Interviewer: The target is a bacterial N-acetyltransferase, with this sequence: MKTLPGKYASPEGRLIIAEYNSEIAGCVAVKKIGEGVCEMKRLYVRPKFRGKKIGRMLAERIVADASDIGYDLMRLDTLERLKEAISLYRSMGFKETTAYVYNPIEDVVYMELKLNS

The starting minibinder is: SEERIRRAGLKMLKLMRYLKKEDKLELLDAFLDVMVDDPKMAARLRKEFVEVIEEQEKHREEYLKEDEAKKKAAGGKKWRWYYLSKDGQTVEEN

Folding the sequences together gives this model.
């Protein structure tokens, strides 16, 4: 119905909070970091609700929202040890962005997903 | 505007008043990351919101009781989604 132009990256930021049976289960956010580029941030599932399905639901919704808004690329970073999160992102089509790091200081993995055709 | 962001933050804090402080802080930091670009404003608002959280903690057991009664009254297993947007978009429910 309503189409967002490519140069209209609005909203610049969005927080999604999931509630199940009147209980908050978790959240995820997206923030603009460049023209047509956004970042997924703060994916969090409360311990009581930990499971692959809730984290996936939140991530899928924020990716869908970012695409509807009109972003072309979504980026994220995560810790290398968070294997389940990396597996989730990979299954959604995120691919690792490798950079030459002559002296890595921390175990951070950067990933990105192309949102529009 | 800072006032619109403050109102949205207070609404979010009311929604999560029964949560453990740890959970509240996670959601608060997610909120500030998205809603506020200016670090000085983020620090000011965070200080204000932490004071609200501290006050809520004094009554957390009462809020837990109210929330459990609300869950029983709801009766069904239902997802609800709240959307907070930097450009002033409203909270949305399914």
């Amino acid at each position: 119905m309503k189409t967002l132009p490519g140069k209209y990256a609005s909203p610049e930021g969005r927080l999604i909070i999931a509630e199940y049976n009147s209980e908050i289960a978790g959240c995820v956010a997206v923030k603009k970091i460049g023209e047509g580029v956004c970042e997924m941030k703060r994916l969090y599932v409360r311990p009581k609700f930990r499971g692959k399905k809730i984290g996936r639901m939140l991530a899928e919704r924020i990716v869908a929202d970012a695409s509807d808004i009109g972003y072309d690329l979504m980026r994220l970073d995560t810790l290398e040890r968070l294997k389940e999160a990396i597996s989730l992102y990979r299954s959604m089509g995120f691919k690792e962005t490798t950079a030459y790091v002559y002296n890595p200081i921390e175990d951070v993995v950067y990933m990105e997903l192309k949102l529009n055709s | 505007s800072e006032e619109r962001i403050r109102r949205a933050g207070l609404k979010m804090l009311k929604l999560m008043r029964y949560l453990k402080k740890e959970d509240k802080l996670e959601l608060l930091d997610a909120f500030l990351d998205v809603m506020v670009d200016d670090p000085k404003m983020a620090a000011r608002l965070r200080k204000e919101f932490v004071e609200v959280i501290e006050e809520q903690e004094k009554h957390r057991e009462e809020y837990l009781k109210e929330d459990e009664a609300k869950k029983k009254a709801a009766g069904g297993k239902k997802w609800r989604w709240y959307y907070l947007s930097k450009d002033g978009q409203t909270v949305e429910e399914n």

Designer: Every structure and binding outcome here comes from computation, not experiment.

Interviewer: The first round changes the binder's arginine 80 to lysine, leucine 84 to glycine and serine 85 to threonine. What happens?

Designer: The edits are predicted to diminish binding, so the start remains the incumbent. On the binder's first strand, Lys80 and Gly84 keep their backbone hydrogen bonds, and Thr85 reaches the target's Ser10. But the salt bridge to the target's Glu19 disappears, and flexible glycine may loosen the strand.

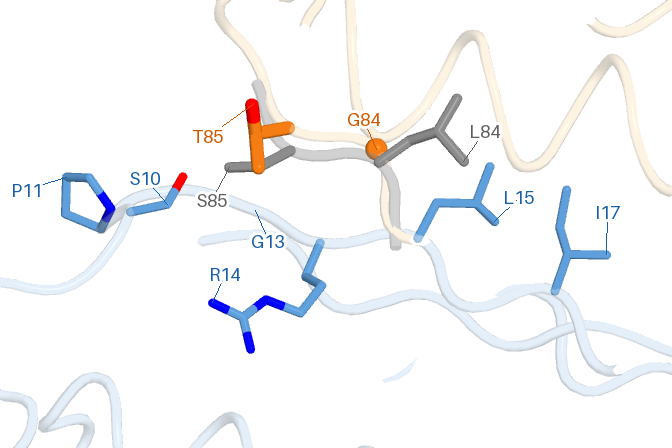
Leucine 84 to glycine and serine 85 to threonine near the target's Ser10, Arg14 and Leu15, with old side chains gray, new ones orange and target residues blue. Here and below, any dashes link polar atoms that lie close in one sampled model; a bond that most other predictions lack is treated as absent in the text.

Interviewer: What about leucine 27 to asparagine, tyrosine 83 to histidine and aspartate 87 to asparagine?

Designer: This design is predicted to bind better and becomes the incumbent. His83 stays against the target's Ile16 while switching its hydrogen bond from Arg61 to Asp65. Loop residue Asn87 hydrogen-bonds to the target's Glu12, plausibly an easier neighbor for an amide than an acid. Asn27, in the second helix, loses contact with the target's Ile17. No edit can take sole credit.

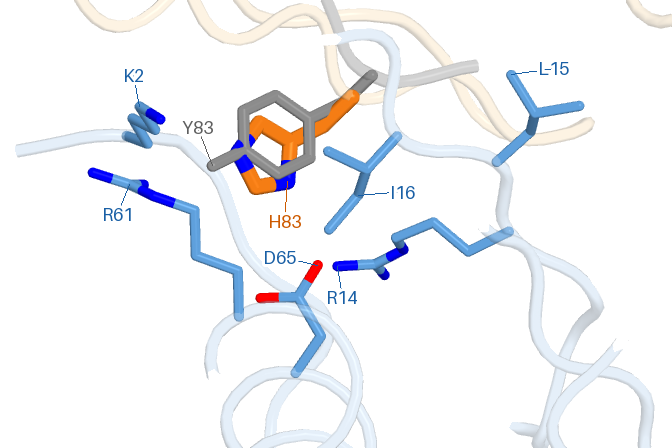
Tyrosine 83 to histidine, with the target's Ile16, Arg61 and Asp65.

Interviewer: And arginine 4 to methionine with lysine 24 to leucine?

Designer: They are predicted to diminish binding sharply. Neither helical position touches the target consistently, before or after, so the contacts don't explain it.

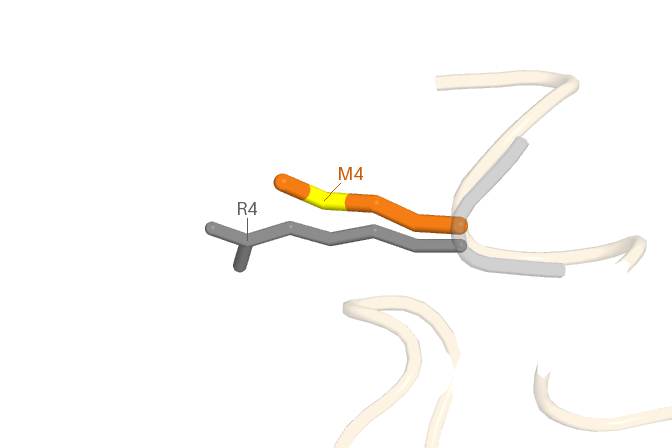
Arginine 4 to methionine, with no target residue close enough to draw.

Interviewer: Methionine 16 to leucine and lysine 71 to glutamine?

Designer: The pair is predicted to bind far worse. Leu16, in the first helix, shifts from the target's Ile17 to Ile24. In the third helix, neutral Gln71 meets the target's Asn21 and gives up lysine's salt bridge with Glu23, a possible cost.

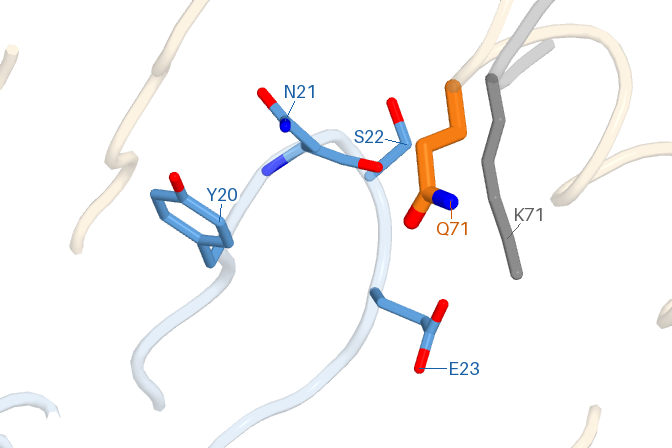
Lysine 71 to glutamine, beside the target's Asn21 and Glu23.

Interviewer: How do methionine 12 to isoleucine, leucine 19 to glutamine and glutamate 92 to aspartate fare?

Designer: They are predicted to diminish binding greatly. Asp92 preserves the salt bridge to the target's Arg61. However, Ile12 only grazes the target's Ile17, where methionine rested, and loop residue Gln19 moves from the target's Arg46 to Glu23 and Ile24. Poorer nonpolar packing may contribute.

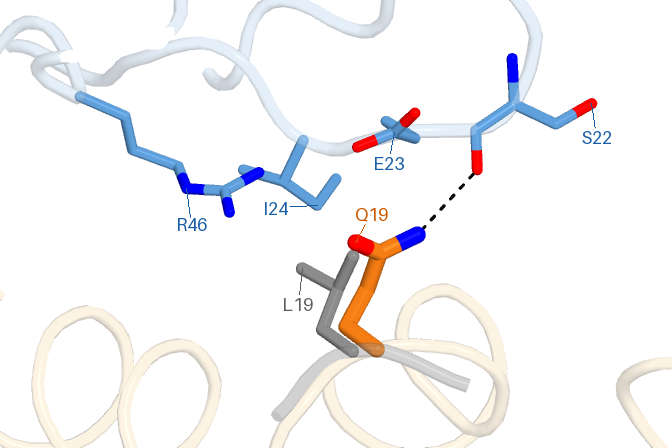
Leucine 19 to glutamine near the target's Glu23, Ile24 and Arg46, with the old binder overlaid on the new pose.

Interviewer: Next come methionine 41 to arginine, tryptophan 79 to phenylalanine and histidine 83 to tyrosine.

Designer: That variant is predicted to bind much worse. Position 41 stays off the interface. Phe79 retains the target's Tyr20, Ile54 and Met57, but the smaller ring loses Ala18 and Glu19. Tyr83 trades the hydrogen bond with the target's Asp65 for one with Arg61. Either strand edit could matter.

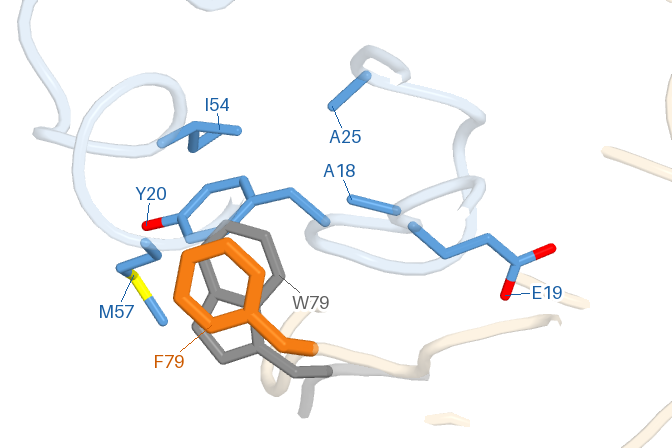
Tryptophan 79 to phenylalanine, among the target's Tyr20, Ile54 and Met57.

Interviewer: Tyrosine 18 to leucine, aspartate 23 to tryptophan and tryptophan 81 to glutamine?

Designer: These are predicted to diminish binding severely, and the binder cannot be placed reliably. Leucine cannot make Tyr18's hydrogen bond to the backbone of the target's Ile24, and position 23 gains considerable bulk. Polar glutamine seems a poor substitute for Trp81, which lies against the target's Ala18, Met57, Leu58 and Arg61.

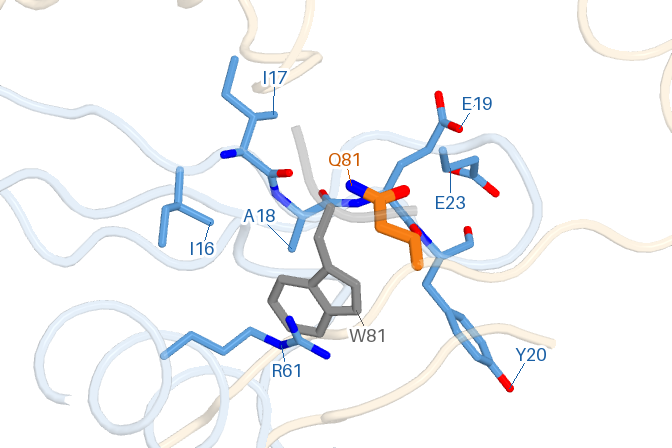
Tryptophan 81 to glutamine near the target's Ala18 and Arg61, with the variant overlaid on the earlier pose.

Interviewer: What follows from lysine 86 to isoleucine and valine 91 to phenylalanine?

Designer: The design is predicted to bind far worse. Ile86 puts a greasy side chain against the target's acidic Glu12, which lysine only brushed, perhaps a mismatch. Phe91, on the second strand, loses a faint contact with the target's Lys2.

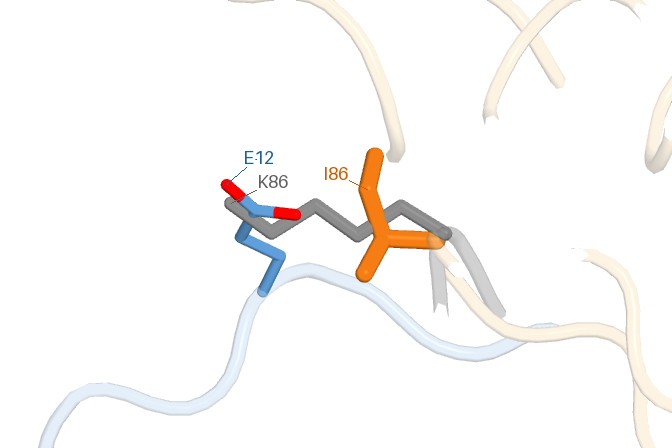
Lysine 86 to isoleucine, beside the target's Glu12.

Interviewer: And leucine 15 to phenylalanine with glutamine 89 to leucine?

Designer: They are predicted to boost binding, giving a new incumbent. Neither new side chain holds a lasting target contact, so the effect may be indirect. The binder's Tyr18 does shift from the target's Ile24 backbone to hydrogen-bond with Glu19 and lean on Ser22.

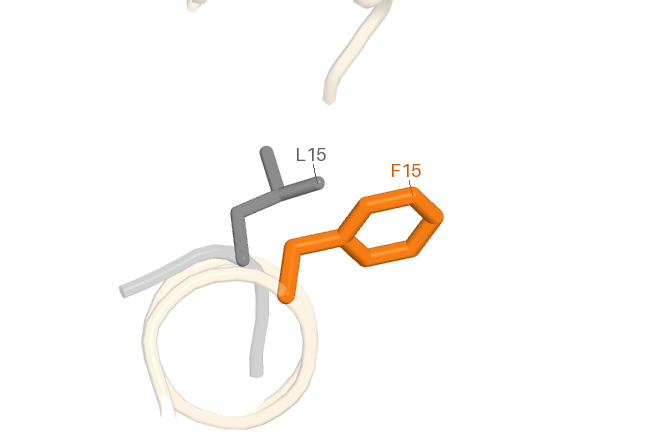
Leucine 15 to phenylalanine, with the old binder overlaid on the new pose and no target residue close enough to draw.

Interviewer: Aspartate 33 to serine, valine 34 to alanine and lysine 71 to proline?

Designer: Together they are predicted to diminish binding steeply. In the second helix, Ser33 loses the salt bridge to the target's Arg42, and Ala34 scarcely reaches Gly13. Pro71 abandons lysine's bonds to the target's Glu19 and Ser22, and may distort its helix.

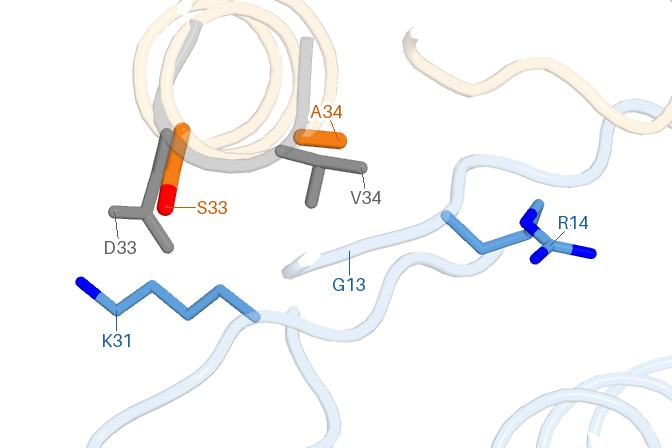
Aspartate 33 to serine and valine 34 to alanine near the target's Gly13, Arg14 and Lys31, with the old binder overlaid on the new pose.

Interviewer: How about aspartate 67 to glutamine and arginine 80 to histidine?

Designer: This pair is predicted to bind much worse, although Gln67 removes a negative charge near the target's Glu19. His80 hydrogen-bonds to that glutamate but loses the salt bridge, as lysine did. Arginine's long, charged side chain may suit it best.

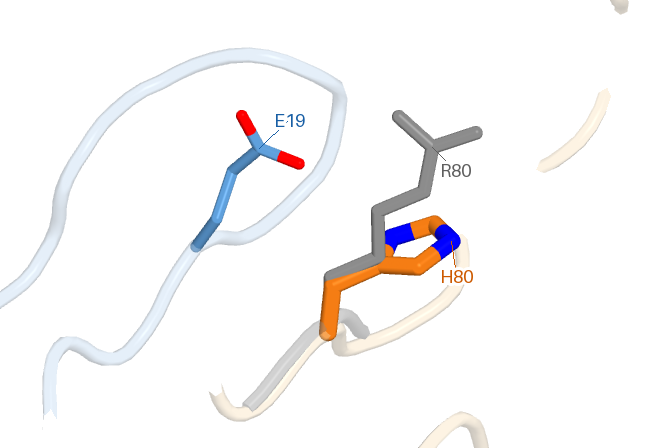
Arginine 80 to histidine, beside the target's Glu19.

Interviewer: Leucine 19 to histidine, leucine 84 to methionine and serine 85 to glutamine?

Designer: The result is predicted to bind worse, despite new hydrogen bonds from His19 to the target's Glu19 and from Gln85 to its Arg14. Met84 keeps leucine's contacts. The binder's Lys71 loses its salt bridge to Glu19, which may offset the gains.

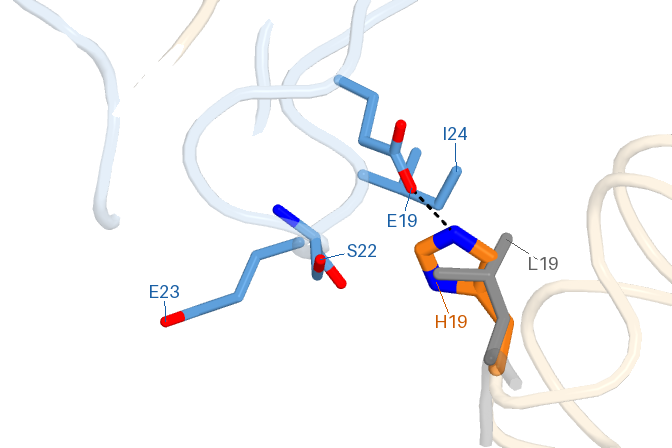
Leucine 19 to histidine, with the target's Glu19, Glu23 and Ile24.

Interviewer: What of leucine 19 to tyrosine and tryptophan 81 to glutamate?

Designer: They are predicted to diminish binding heavily. Tyr19 stays against the target's Ile24 and hydrogen-bonds to its Ser22 backbone. Glu81 forms a salt bridge with the target's Arg61 but leaves Ala18, Met57 and Leu58. Charge pairing probably cannot replace that hydrophobic cover.

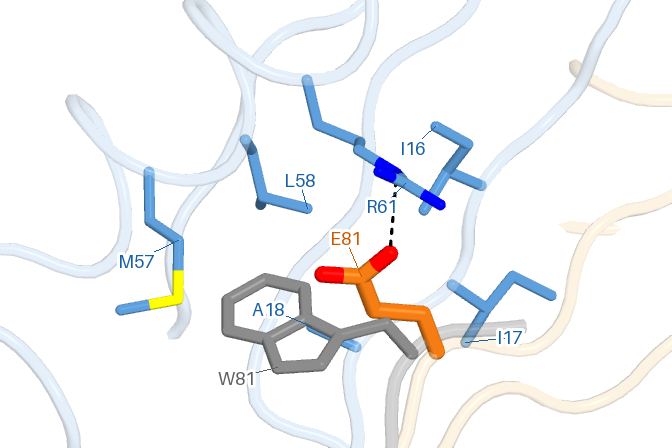
Tryptophan 81 to glutamate, facing the target's Met57, Leu58 and Arg61.

Interviewer: Then aspartate 23 to leucine, lysine 78 to leucine and tyrosine 82 to lysine?

Designer: This variant is predicted to bind far worse, with no dependable binding arrangement. In the incumbent, Asp23 pairs with the target's Arg46, Lys78 lies along its Tyr20 and Asn21, and Tyr82 covers its Ile17 while hydrogen-bonding to Glu19. Losing the acid or the ring could be responsible.

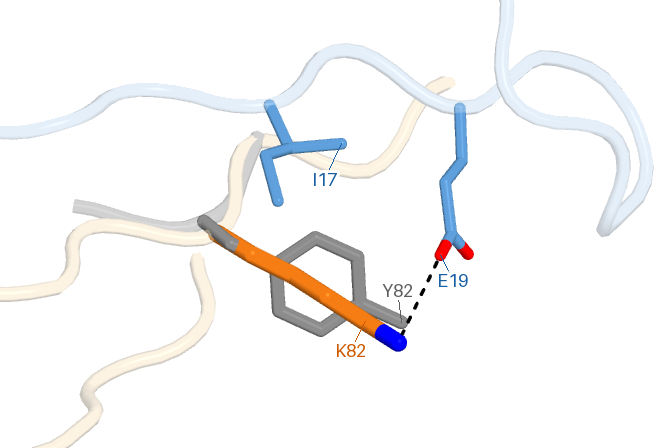
Tyrosine 82 to lysine, near the target's Ile17 and Glu19.

Interviewer: Methionine 12 to glutamate, leucine 64 to glutamate and tryptophan 81 to aspartate?

Designer: These are predicted to diminish binding drastically, leaving the binder's placement uncertain. Met12 and Leu64 contribute little direct contact, so suspicion falls on putting a short acid against the hydrophobic patch beneath Trp81. The other added charges could also disturb the binder's helices.

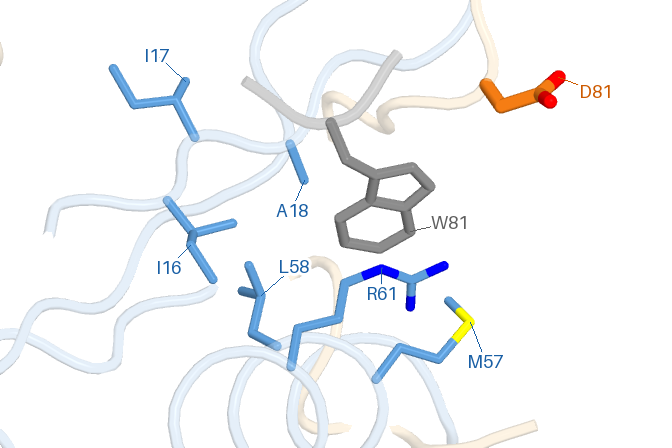
Tryptophan 81 to aspartate near the target's Met57, Leu58 and Arg61, with the variant overlaid on the earlier pose.

Interviewer: And tryptophan 81 to tyrosine with leucine 84 to tryptophan?

Designer: The pair is predicted to bind much worse. Tyr81 gains the target's Ile16 but loses Met57, while Trp84 adds contact with its Ile17. The binder's Tyr18 also leaves the target's Glu19. Even another aromatic ring may not fill Trp81's place.

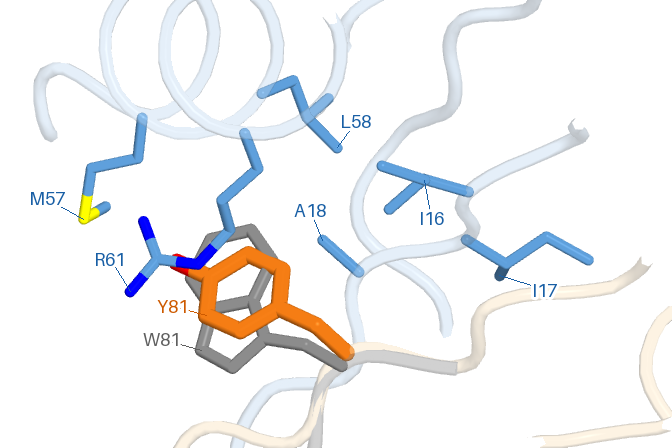
Tryptophan 81 to tyrosine, among the target's Ile16, Met57, Leu58 and Arg61.

Interviewer: What about tryptophan 79 to valine and glutamate 92 to leucine?

Designer: They are predicted to diminish binding greatly, and no trustworthy complex emerges. Valine is probably too small to span the target's Tyr20, Ile54 and Met57, and leucine cannot keep the salt bridge to its Arg61.

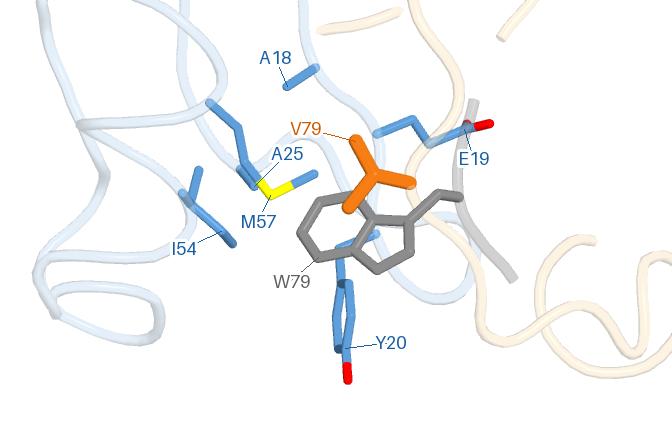
Tryptophan 79 to valine, near the target's Tyr20, Ile54 and Met57.

Interviewer: Which design comes out best overall?

Designer: The incumbent from round nine, carrying Phe15, Asn27, His83, Asn87 and Leu89, is predicted to bind far better than the start. Its sequence is: SEERIRRAGLKMLKFMRYLKKEDKLENLDAFLDVMVDDPKMAARLRKEFVEVIEEQEKHREEYLKEDEAKKKAAGGKKWRWYHLSKNGLTVEEN

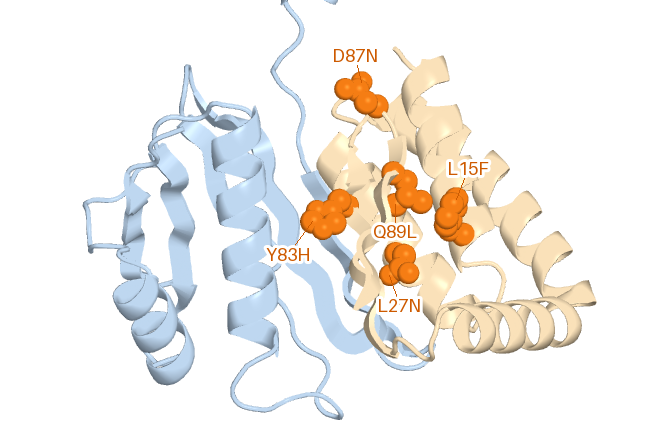
The whole final complex, with the target pale blue, the binder pale orange and side chains that differ from the start as orange spheres.

Interviewer: What does this target want from a binder?

Designer: The predictions favor a strand, binder residues 78 to 84, whose backbone pairs with the target from Leu15 to Asn21. They favor tryptophans at 79 and 81 covering the target's Ile54, Met57 and Leu58, and Tyr82 over its Ile17.

Around that core, the binder's Arg80, Lys71 and Tyr18 engage the target's Glu19, and His83 bonds to its Asp65. Binder acids at 23 and 26 meet the target's Arg46, while those at 33, 37 and 92 meet Arg42, Lys31 and Arg61, respectively.

Since edits always come in groups, individual preferences remain inferences. Still, the predictions argue against shrinking either tryptophan, making position 81 polar, trading salt bridges for extra hydrogen bonds, or assuming that positions away from the interface are free to change.